Sequence changes in an antibody Fv directed at thioredoxin

The target is thioredoxin from Actinomycetes: MTTTAGTTSAVPTVTDATFAAEVLASDLPVLVDFTAAWCPPCRMIAPVLEEIAVEEAHRLRIVQLDVDSNPATQAAYGVMSMPTLLLFRGGEPVKVMVGARPKRRLLQELSEVV

The starting Fv, numbered sequentially along each chain, is: VH: QVQLVQSGAEVKKPGESVKVSCKASGYNFKYNASHWVRQAPGQGLEWMGWIWPSIDETQYNEKFKGRVTITADKSTSTAYMELSSLRSEDTAVYYCARIDFSQAYWGQGTTVTVSS VL: DIQMTQSPSSLSASVGDRVTITCKASQNIYKGLAWYQQKPGKAPKLLISSATKLQSGVPSRFSGSGSGTDFTLTISSLQPEDFATYFCQQSMQEPLTFGQGTKVEIK

Folding the sequences together gives this model.
């Protein structure tokens, strides 16, 4: 699906090299999707995260990070299973969600802290 | 290096409680879940729960719900597991662990013996 | 809960033997499986993560295979230090669950 912003994904990829700038230094809260290519539940929630990223762009950024390619960040935050969603605010994790879940559940949990 | 150092062995009677400590070093304790796993003599491993210290969030295995409390002290990088209303079948080695999808580090274990 | 079933529960083998241990998950866990080695009186040691990824410092005679529900740990040529109990663990869903273990004994 193409947005008015062209072909750019609403959930951009971050890496070990870009994490500090894109996540820790962000003015908005950032939901980080820790994902892996071998993880079908990660692919199942990806379109849901794209929807939320567009709908909530005024108050939230959503990014993704591949744990196999980015071991430093995965290890720094002890990601124990896939998918794991970590919400960062002001450079600190403030919410953890382990495992895939439906859109309404994600929005409910995000509303508790965003 | 990553180290998890647990408190010493405990001998308890049925109905009492035990609290085991686990001091972590060599990694960022507050940003990593601390897991508790036990192993009864001659038995397999049984996950009890975890705490994520920076968020102060816990998850418990339903089997232990109501009897287990996991806490953490970020200032000392120490996790605690308290098990109440002890029974003889709670006799086990109790481990703290940092488990993530690519790495696992375990404490040395704390033997808890429950006998009358 | 995801049940993890190992086979066999024990086996006897000689130094140099090829040893195969299987682990079956009660539902699809993709590649979310770890293998551990445990010696008496010691904490478990992680050998393999993500079903196939050998941990640093673990000898190459250890290998893991499988995905979905059926997983295998293989020791290509058993050494004296490999006599231990081995168990699998899934981390795709809480509670984290472990196989019951496979004791590898000297023949």
């Amino acid at each position: 699906m193409t947005t008015t912003a062209g072909t750019t994904s609403a959930v951009p990829t971050v890496t070990d090299a870009t994490f500090a700038a894109e996540v820790l230094a962000s003015d908005l809260p950032v939901l980080v999707d820790f994902t892996a290519a071998w993880c079908p539940p990660c692919r199942m929630i990806a379109p849901v995260l794209e929807e939320i990223a567009v709908e909530e762009a005024h108050r939230l950024r959503i990014v993704q990070l591949d744990v196999d390619s980015n071991p430093a960040t995965q290890a720094a935050y002890g990601v124990m299973s896939m998918p794991t969603l970590l919400l960062f605010r002001g450079g600190e994790p403030v919410k953890v969600m382990v495992g895939a879940r439906p859109k309404r559940r994600l929005l409910q949990e995000l509303s508790e802290v965003v | 290096q990553v180290q998890l150092v647990q408190s010493g062995a405990e001998v308890k009677k049925p109905g009492e409680s035990v609290k085991v400590s686990c001091k972590a070093s060599g990694y960022n304790f507050k940003y990593n879940a601390s897991h508790w796993v036990r192993q009864a003599p001659g038995q397999g491993l049984e996950w009890m729960g975890w705490i994520w210290p920076s968020i102060d969030e816990t998850q418990y295995n339903e089997k232990f719900k109501g009897r287990v409390t996991i806490t953490a002290d970020k200032s000392t990088s120490t996790a605690y597991m308290e098990l109440s209303s002890l029974r003889s079948e709670d006799t086990a080695v109790y481990y703290c662990a940092r488990i993530d999808f690519s790495q696992a580090y375990w404490g040395q274990g704390t033997t808890v013996t429950v006998s009358s | 809960d995801i049940q993890m079933t190992q086979s066999p529960s024990s086996l006897s083998a000689s130094v140099g033997d090829r040893v195969t241990i299987t682990c079956k998950a009660s539902q699809n866990i993709y590649k979310g499986l770890a293998w551990y080695q445990q010696k008496p009186g010691k904490a478990p040691k992680l050998l393999i993560s993500s079903a196939t990824k050998l941990q640093s410092g673990v000898p190459s005679r250890f290998s893991g295979s499988g995905s979905g529900t059926d997983f295998t740990l293989t020791i290509s040529s058993l050494q004296p230090e490999d006599f231990a109990t081995y168990f699998c663990q899934q981390s795709m869903q809480e509670p984290l669950t472990f196989g019951q273990g496979t004791k590898v004994e000297i023949k």

All structures, and the effect of every change, are computed predictions rather than measurements.

The first trial combines heavy-chain p.Ser54Trp with light-chain p.Lys53Tyr/p.Met92Val/p.Glu94Met. Of the original residues, only light-chain Met92 makes substantial contact, against target Trp38. Predicted affinity falls sharply. No reliable complex emerges, so the cause cannot be located, and the starting Fv remains the parent sequence.

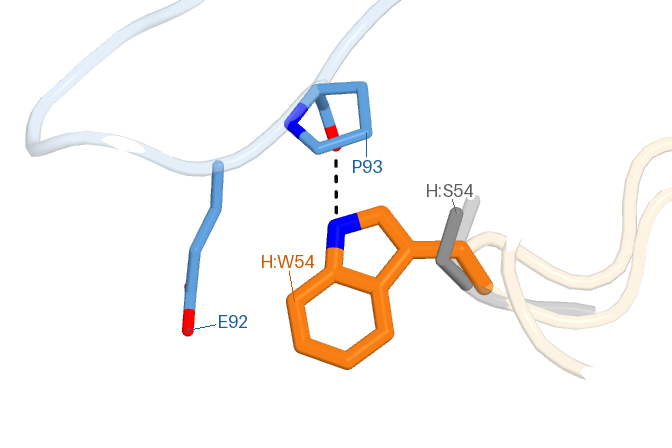
Heavy-chain p.Ser54Trp near target Glu92 and Pro93, with the old side chain gray, the new one orange and target residues blue. Dashes in these pictures mark polar contacts in a single prediction; the description keeps to bonds found in a majority of the models.

The second trial pairs heavy-chain p.Phe101Tyr with light-chain p.Met92Phe. The CDR-H3 phenylalanine lies against target Val67, Gln74, Met80 and Met82, and the CDR-L3 methionine against Trp38. This better predicted binder becomes the parent sequence. The tyrosine keeps the ring's contacts and adds hydrogen bonds to target Trp38 and Asp68, while light-chain Phe92 meets target Pro41. A hydroxyl plausibly suits the polar rim of this hydrophobic patch, although either change could be responsible.

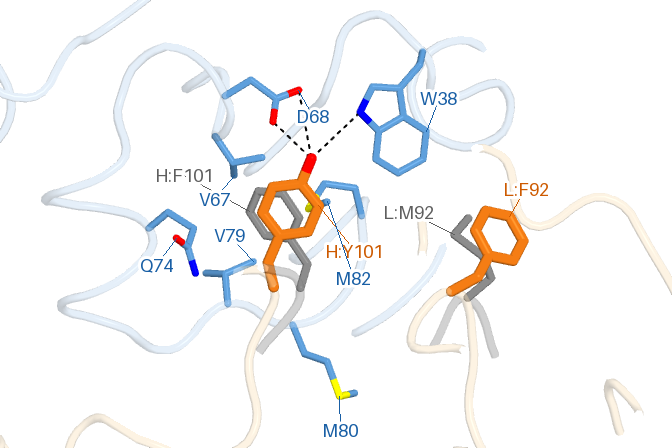
Heavy-chain p.Phe101Tyr and light-chain p.Met92Phe with target Trp38, Asp68 and Met82.

Next come heavy-chain p.Tyr31Asp/p.Glu57Tyr/p.Ser102Gln and light-chain p.Ser91Glu. Heavy-chain Tyr31 touches target Tyr77, Glu92 and Pro93; the others contact Val96, Gln74 and Met80, respectively. The variant is far inferior by the score and cannot be placed confidently. New carboxylates beside acidic Glu92 and nonpolar Met80 may be unfavorable.

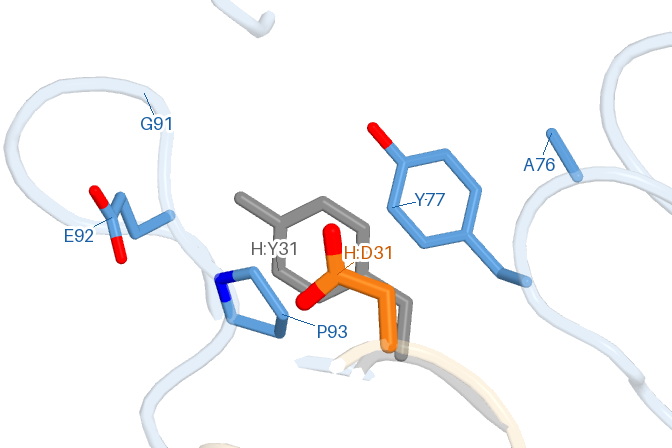
Heavy-chain p.Tyr31Asp with target Tyr77, Glu92 and Pro93.

In the fourth trial, heavy-chain p.Ile55Trp/p.Asp100Gln replaces a CDR-H2 isoleucine lying along target strand residues Pro93 to Val96 and an aspartate hydrogen-bonded to target Gln74. Predicted affinity falls. The tryptophan additionally reaches target Leu86 and the glutamine bonds to the Ala75 backbone, but light-chain Lys53 loses a salt bridge to target Asp68. The added bulk may shift the Fv.

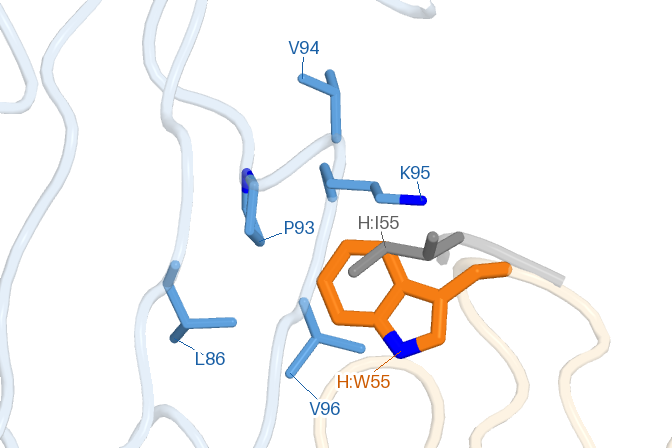
Heavy-chain p.Ile55Trp with target Leu86 and Pro93 to Val96.

Heavy-chain p.Trp52Phe/p.Asp100Thr alters the same aspartate and a tryptophan resting on target Leu86 and Val96. Predicted affinity is essentially unchanged, and the parent sequence stays. The smaller ring preserves both contacts, while threonine gives up the bond to target Gln74, suggesting that this bond is dispensable.

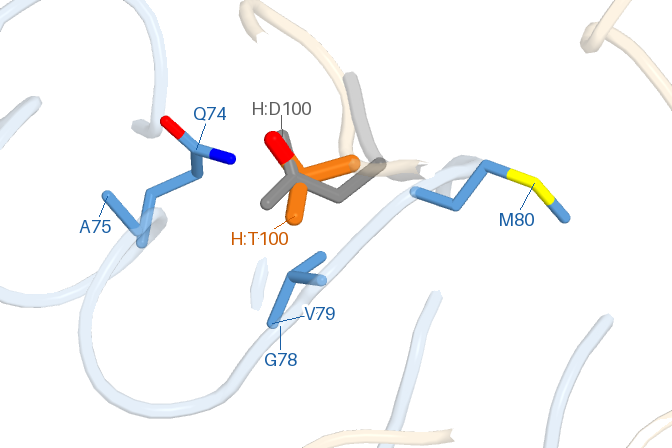
Heavy-chain p.Asp100Thr with target Gln74 and Gly78.

The sixth trial introduces heavy-chain p.Tyr31Val/p.Asn32Tyr/p.Ser102Arg and light-chain p.Phe92Tyr. The outgoing heavy-chain residues hydrogen-bond to target Glu92, the Ala76 and Gly78 backbone, and Gln74, respectively; the phenylalanine touches Pro41. The result is a much poorer predicted binder, with no dependable geometry. Disturbing several polar contacts together may be too costly.

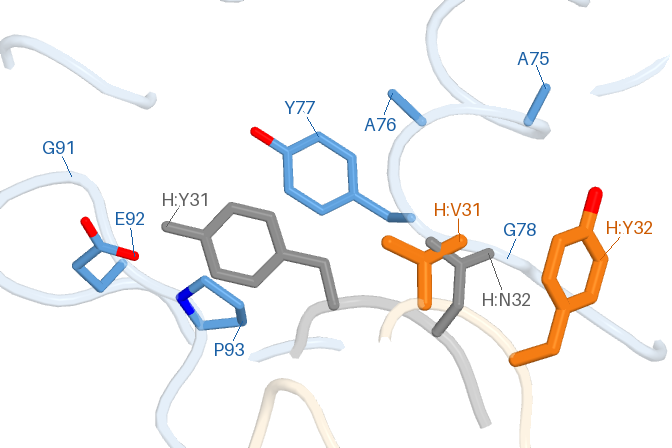
Heavy-chain p.Tyr31Val/p.Asn32Tyr with target Ala76, Gly78 and Glu92.

Heavy-chain p.Ile55Arg alone then replaces the isoleucine spanning target Pro93 to Val96. Predicted affinity falls steeply. Arginine retains only Val96, and heavy-chain Trp52 loses target Leu86. A flexible, charged side chain probably fits this largely nonpolar strand poorly, especially near target Lys95.

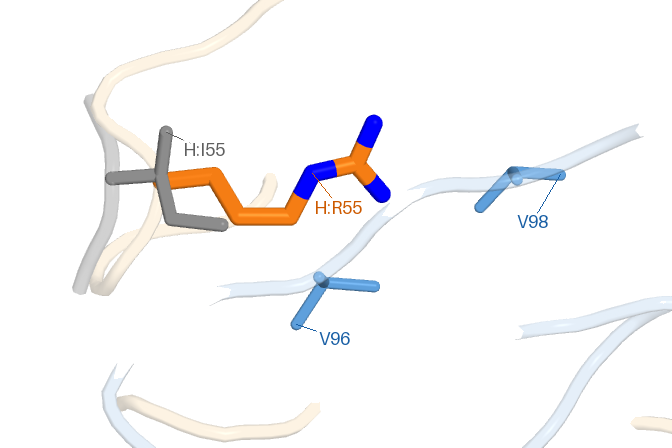
Heavy-chain p.Ile55Arg with target Val96 and Val98, the old binder superposed on the new pose.

The eighth trial joins heavy-chain p.Tyr31Trp/p.Asp100Glu/p.Gln103His to light-chain p.Tyr30Leu. The heavy-chain residues border target Gln74, Ala75, Tyr77, Gly78, Glu92 and Pro93, while the light-chain tyrosine covers Trp38 and Pro40. The variant is predicted to bind far more weakly. Its placement is too uncertain to explain why.

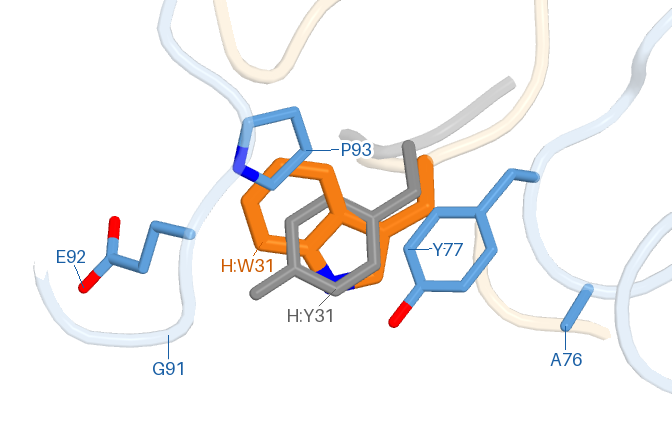
Heavy-chain p.Tyr31Trp with target Tyr77, Glu92 and Pro93.

Heavy-chain p.Asp100Val/p.Tyr101Trp exchanges the aspartate bonded to target Gln74 and the tyrosine bonded to Trp38 and Asp68. The pair is inferior by the score. Tryptophan keeps the Asp68 bond but not that to Trp38, and neither new residue engages Gln74, so lost polar contacts may be responsible.

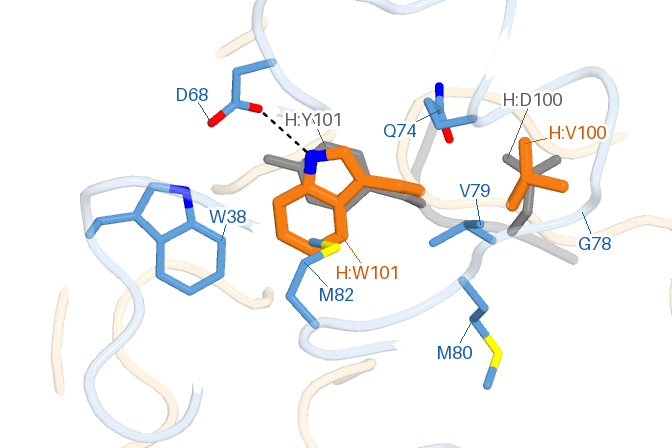
Heavy-chain p.Asp100Val/p.Tyr101Trp with target Trp38, Asp68 and Gln74.

The tenth trial makes heavy-chain p.Ile55Gly/p.Glu57Leu/p.Tyr101Ser and light-chain p.Ser91Tyr. The first two positions contact the target strand around Val96, the third sits among Trp38, Val67 and Met82, and the fourth touches Met80. Predicted affinity falls. Glycine leaves the strand, and serine keeps a backbone bond to target Val79 but little of the ring's packing. Reduced nonpolar burial is a likely cause.

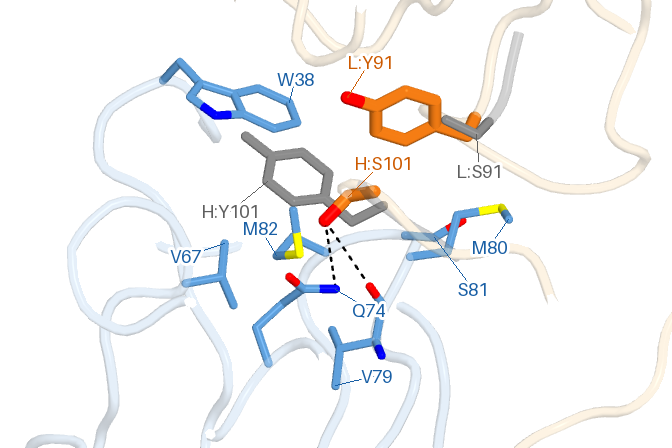
Heavy-chain p.Tyr101Ser and light-chain p.Ser91Tyr with target Trp38, Val79 and Met80.

Heavy-chain p.Arg98Tyr/p.Asp100His/p.Tyr101Val with light-chain p.Ser91Ile follows. The three CDR-H3 residues hydrogen-bond to target Ala75, Gln74, Trp38, Asp68 and Val79, and the serine adjoins Met80. By the score, this combination is greatly inferior. No credible complex forms, perhaps because the loop loses several anchors at once.

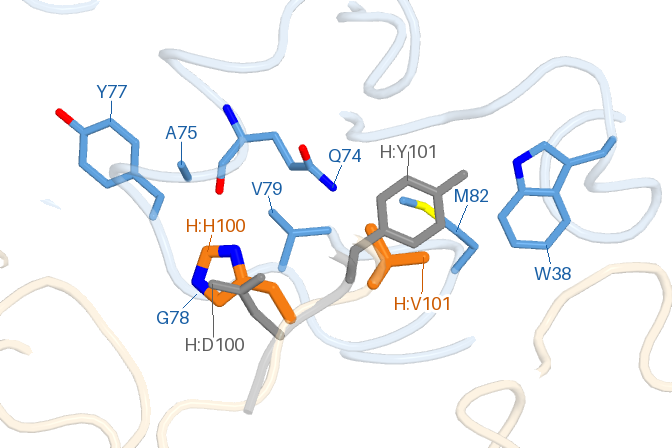
Heavy-chain p.Asp100His/p.Tyr101Val with target Trp38, Gln74 and Val79.

The twelfth trial, light-chain p.Ser91Arg, changes only the serine against target Met80. It is equivalent by the score and is not retained. Arginine merely grazes target Met80 and Ser81, implying that the original contact contributes little.

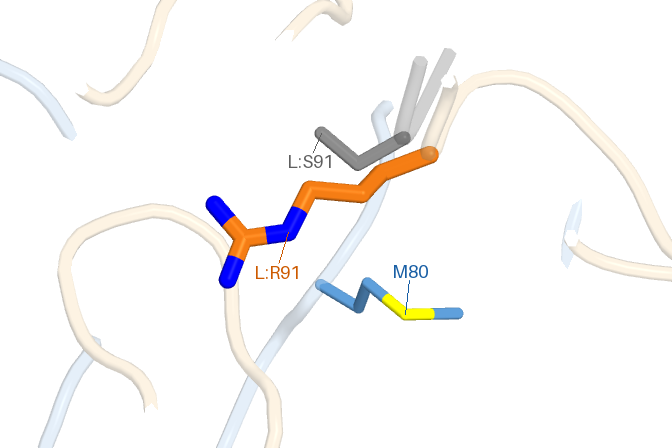
Light-chain p.Ser91Arg with target Met80.

Heavy-chain p.Ser102Thr and light-chain p.Ser91Leu next replace serines contacting target Gln74 and Met80, respectively. Predicted affinity rises, and both enter the parent sequence. Threonine keeps the hydrogen bond to Gln74 and now also packs against it, while leucine maintains contact with Met80. The threonine's extra methyl group may help, but its effect is not isolated.

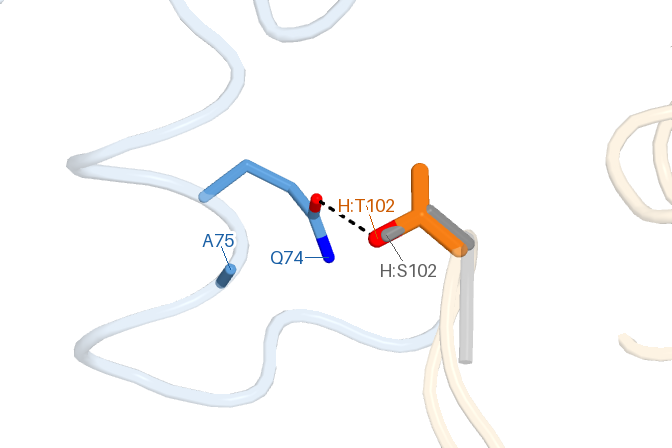
Heavy-chain p.Ser102Thr with target Gln74 and Ala75.

The fourteenth trial, heavy-chain p.Ala33Phe, concerns a CDR-H1 alanine with no consistent target contact. The variant is predicted to bind more tightly and is carried forward. The ring reaches target Gly78, Met80, Val96 and Val98, apparently filling vacant nonpolar space between loop and strand.

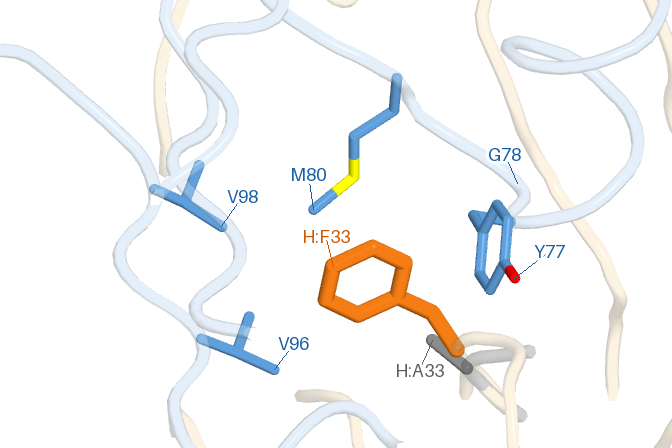
Heavy-chain p.Ala33Phe with target Gly78, Met80, Val96 and Val98.

Heavy-chain p.Ser54Asn and light-chain p.Leu91Ser alter residues that now only brush the target, the former at Pro93 and the latter at Met80 and Ser81. Predicted affinity holds level, and neither is kept. Asparagine bonds to the Pro93 backbone and serine packs against Met80, but small packing losses elsewhere in CDR-H2 may offset this.

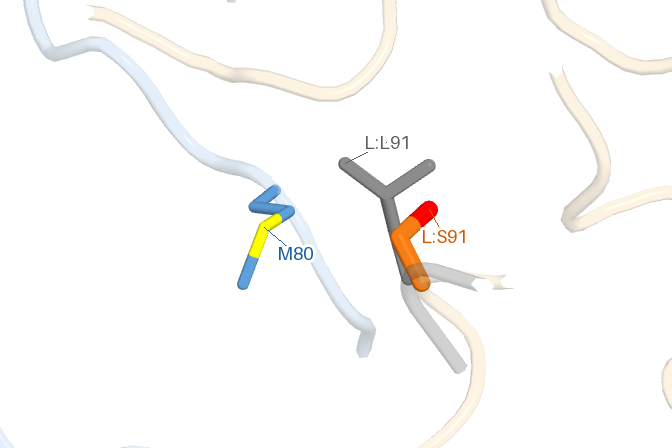
Light-chain p.Leu91Ser with target Met80.

The sixteenth trial combines heavy-chain p.Tyr31Ser/p.Ile99Leu/p.Asp100Ser with light-chain p.Leu91Ser. The tyrosine covers target Tyr77, Glu92 and Pro93, the aspartate bonds to Gln74, and both aliphatic residues scarcely reach Met80. Superior by the score, this variant becomes the parent sequence. Heavy-chain Leu99 and light-chain Ser91 meet target Met80, and that serine's backbone bonds to Ser81. Although the heavy-chain serines touch less than their predecessors, heavy-chain Arg98 gains a bond to the target Ala76 backbone and light-chain Lys53 forms its salt bridge with Asp68. Smaller side chains may let the Fv settle more favorably.

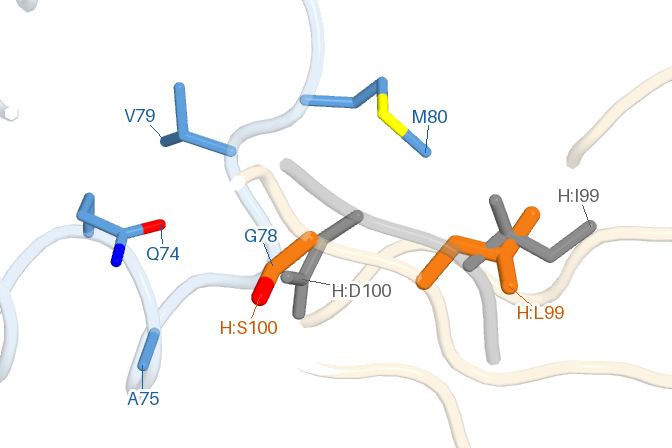
Heavy-chain p.Ile99Leu/p.Asp100Ser with target Gln74, Gly78 and Met80.

The seventeenth trial introduces heavy-chain p.Asn32Tyr/p.Phe33Tyr/p.Tyr101Ile and light-chain p.Gly32Ser. The asparagine bonds to the target backbone at Ala76 and Gly78, the phenylalanine touches Gly78, Val96 and Val98, the tyrosine bonds to Trp38 and Asp68, and the glycine skims Trp38. A poorer predicted binder results. Heavy-chain Tyr32 packs more widely, but Ile101 loses target Trp38 and Asp68, heavy-chain Tyr33 loses Val98, and heavy-chain Arg98 releases the target backbone. These losses probably outweigh the gains.

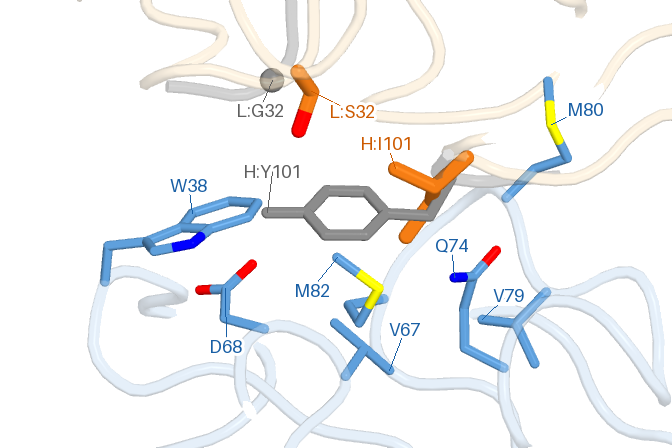
Heavy-chain p.Tyr101Ile and light-chain p.Gly32Ser with target Trp38, Val67 and Asp68.

The best design, from the sixteenth trial, is a far better predicted binder than the starting Fv. It carries heavy-chain p.Tyr31Ser/p.Ala33Phe/p.Ile99Leu/p.Asp100Ser/p.Phe101Tyr/p.Ser102Thr and light-chain p.Met92Phe.

Its sequence is: VH: QVQLVQSGAEVKKPGESVKVSCKASGYNFKSNFSHWVRQAPGQGLEWMGWIWPSIDETQYNEKFKGRVTITADKSTSTAYMELSSLRSEDTAVYYCARLSYTQAYWGQGTTVTVSS VL: DIQMTQSPSSLSASVGDRVTITCKASQNIYKGLAWYQQKPGKAPKLLISSATKLQSGVPSRFSGSGSGTDFTLTISSLQPEDFATYFCQQSFQEPLTFGQGTKVEIK

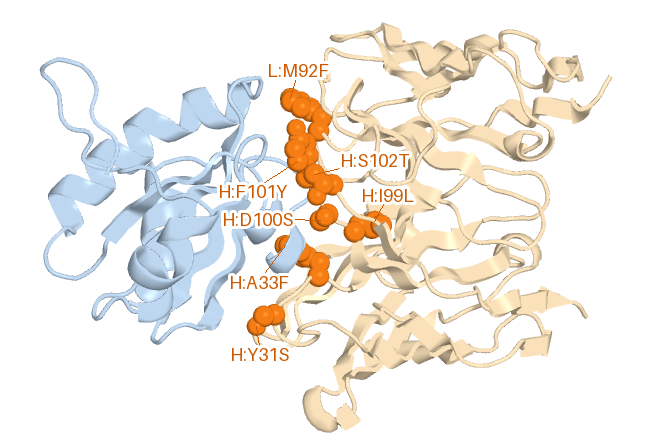
The final complex, with the target pale blue, the binder pale orange and side chains differing from the start as orange spheres.

The predictions favor tyrosine at heavy-chain 101, with its ring against target Val67 and Met82 and hydrogen bonds to Trp38 and Asp68. Every variant replacing it fares worse, though always alongside other changes. Single changes give firmer support to phenylalanine at heavy-chain 33 and isoleucine at heavy-chain 55, which cover the nonpolar surface around target Val96 beside an aromatic residue at heavy-chain 52. In the favored design, heavy-chain Asn32, Arg98 and Thr102 supply hydrogen bonds along target Gln74 to Gly78, and heavy-chain Leu99 meets Met80. Light-chain Tyr30 and Phe92 cover target Trp38, Pro40 and Pro41, while light-chain Lys53 pairs with Asp68. Serine suffices at heavy-chain 31 and 100 and at light-chain 91. The predictions disfavor arginine at heavy-chain 55, less certainly tryptophan or glycine there, and combinations that replace several of the hydrogen-bonding anchors at once.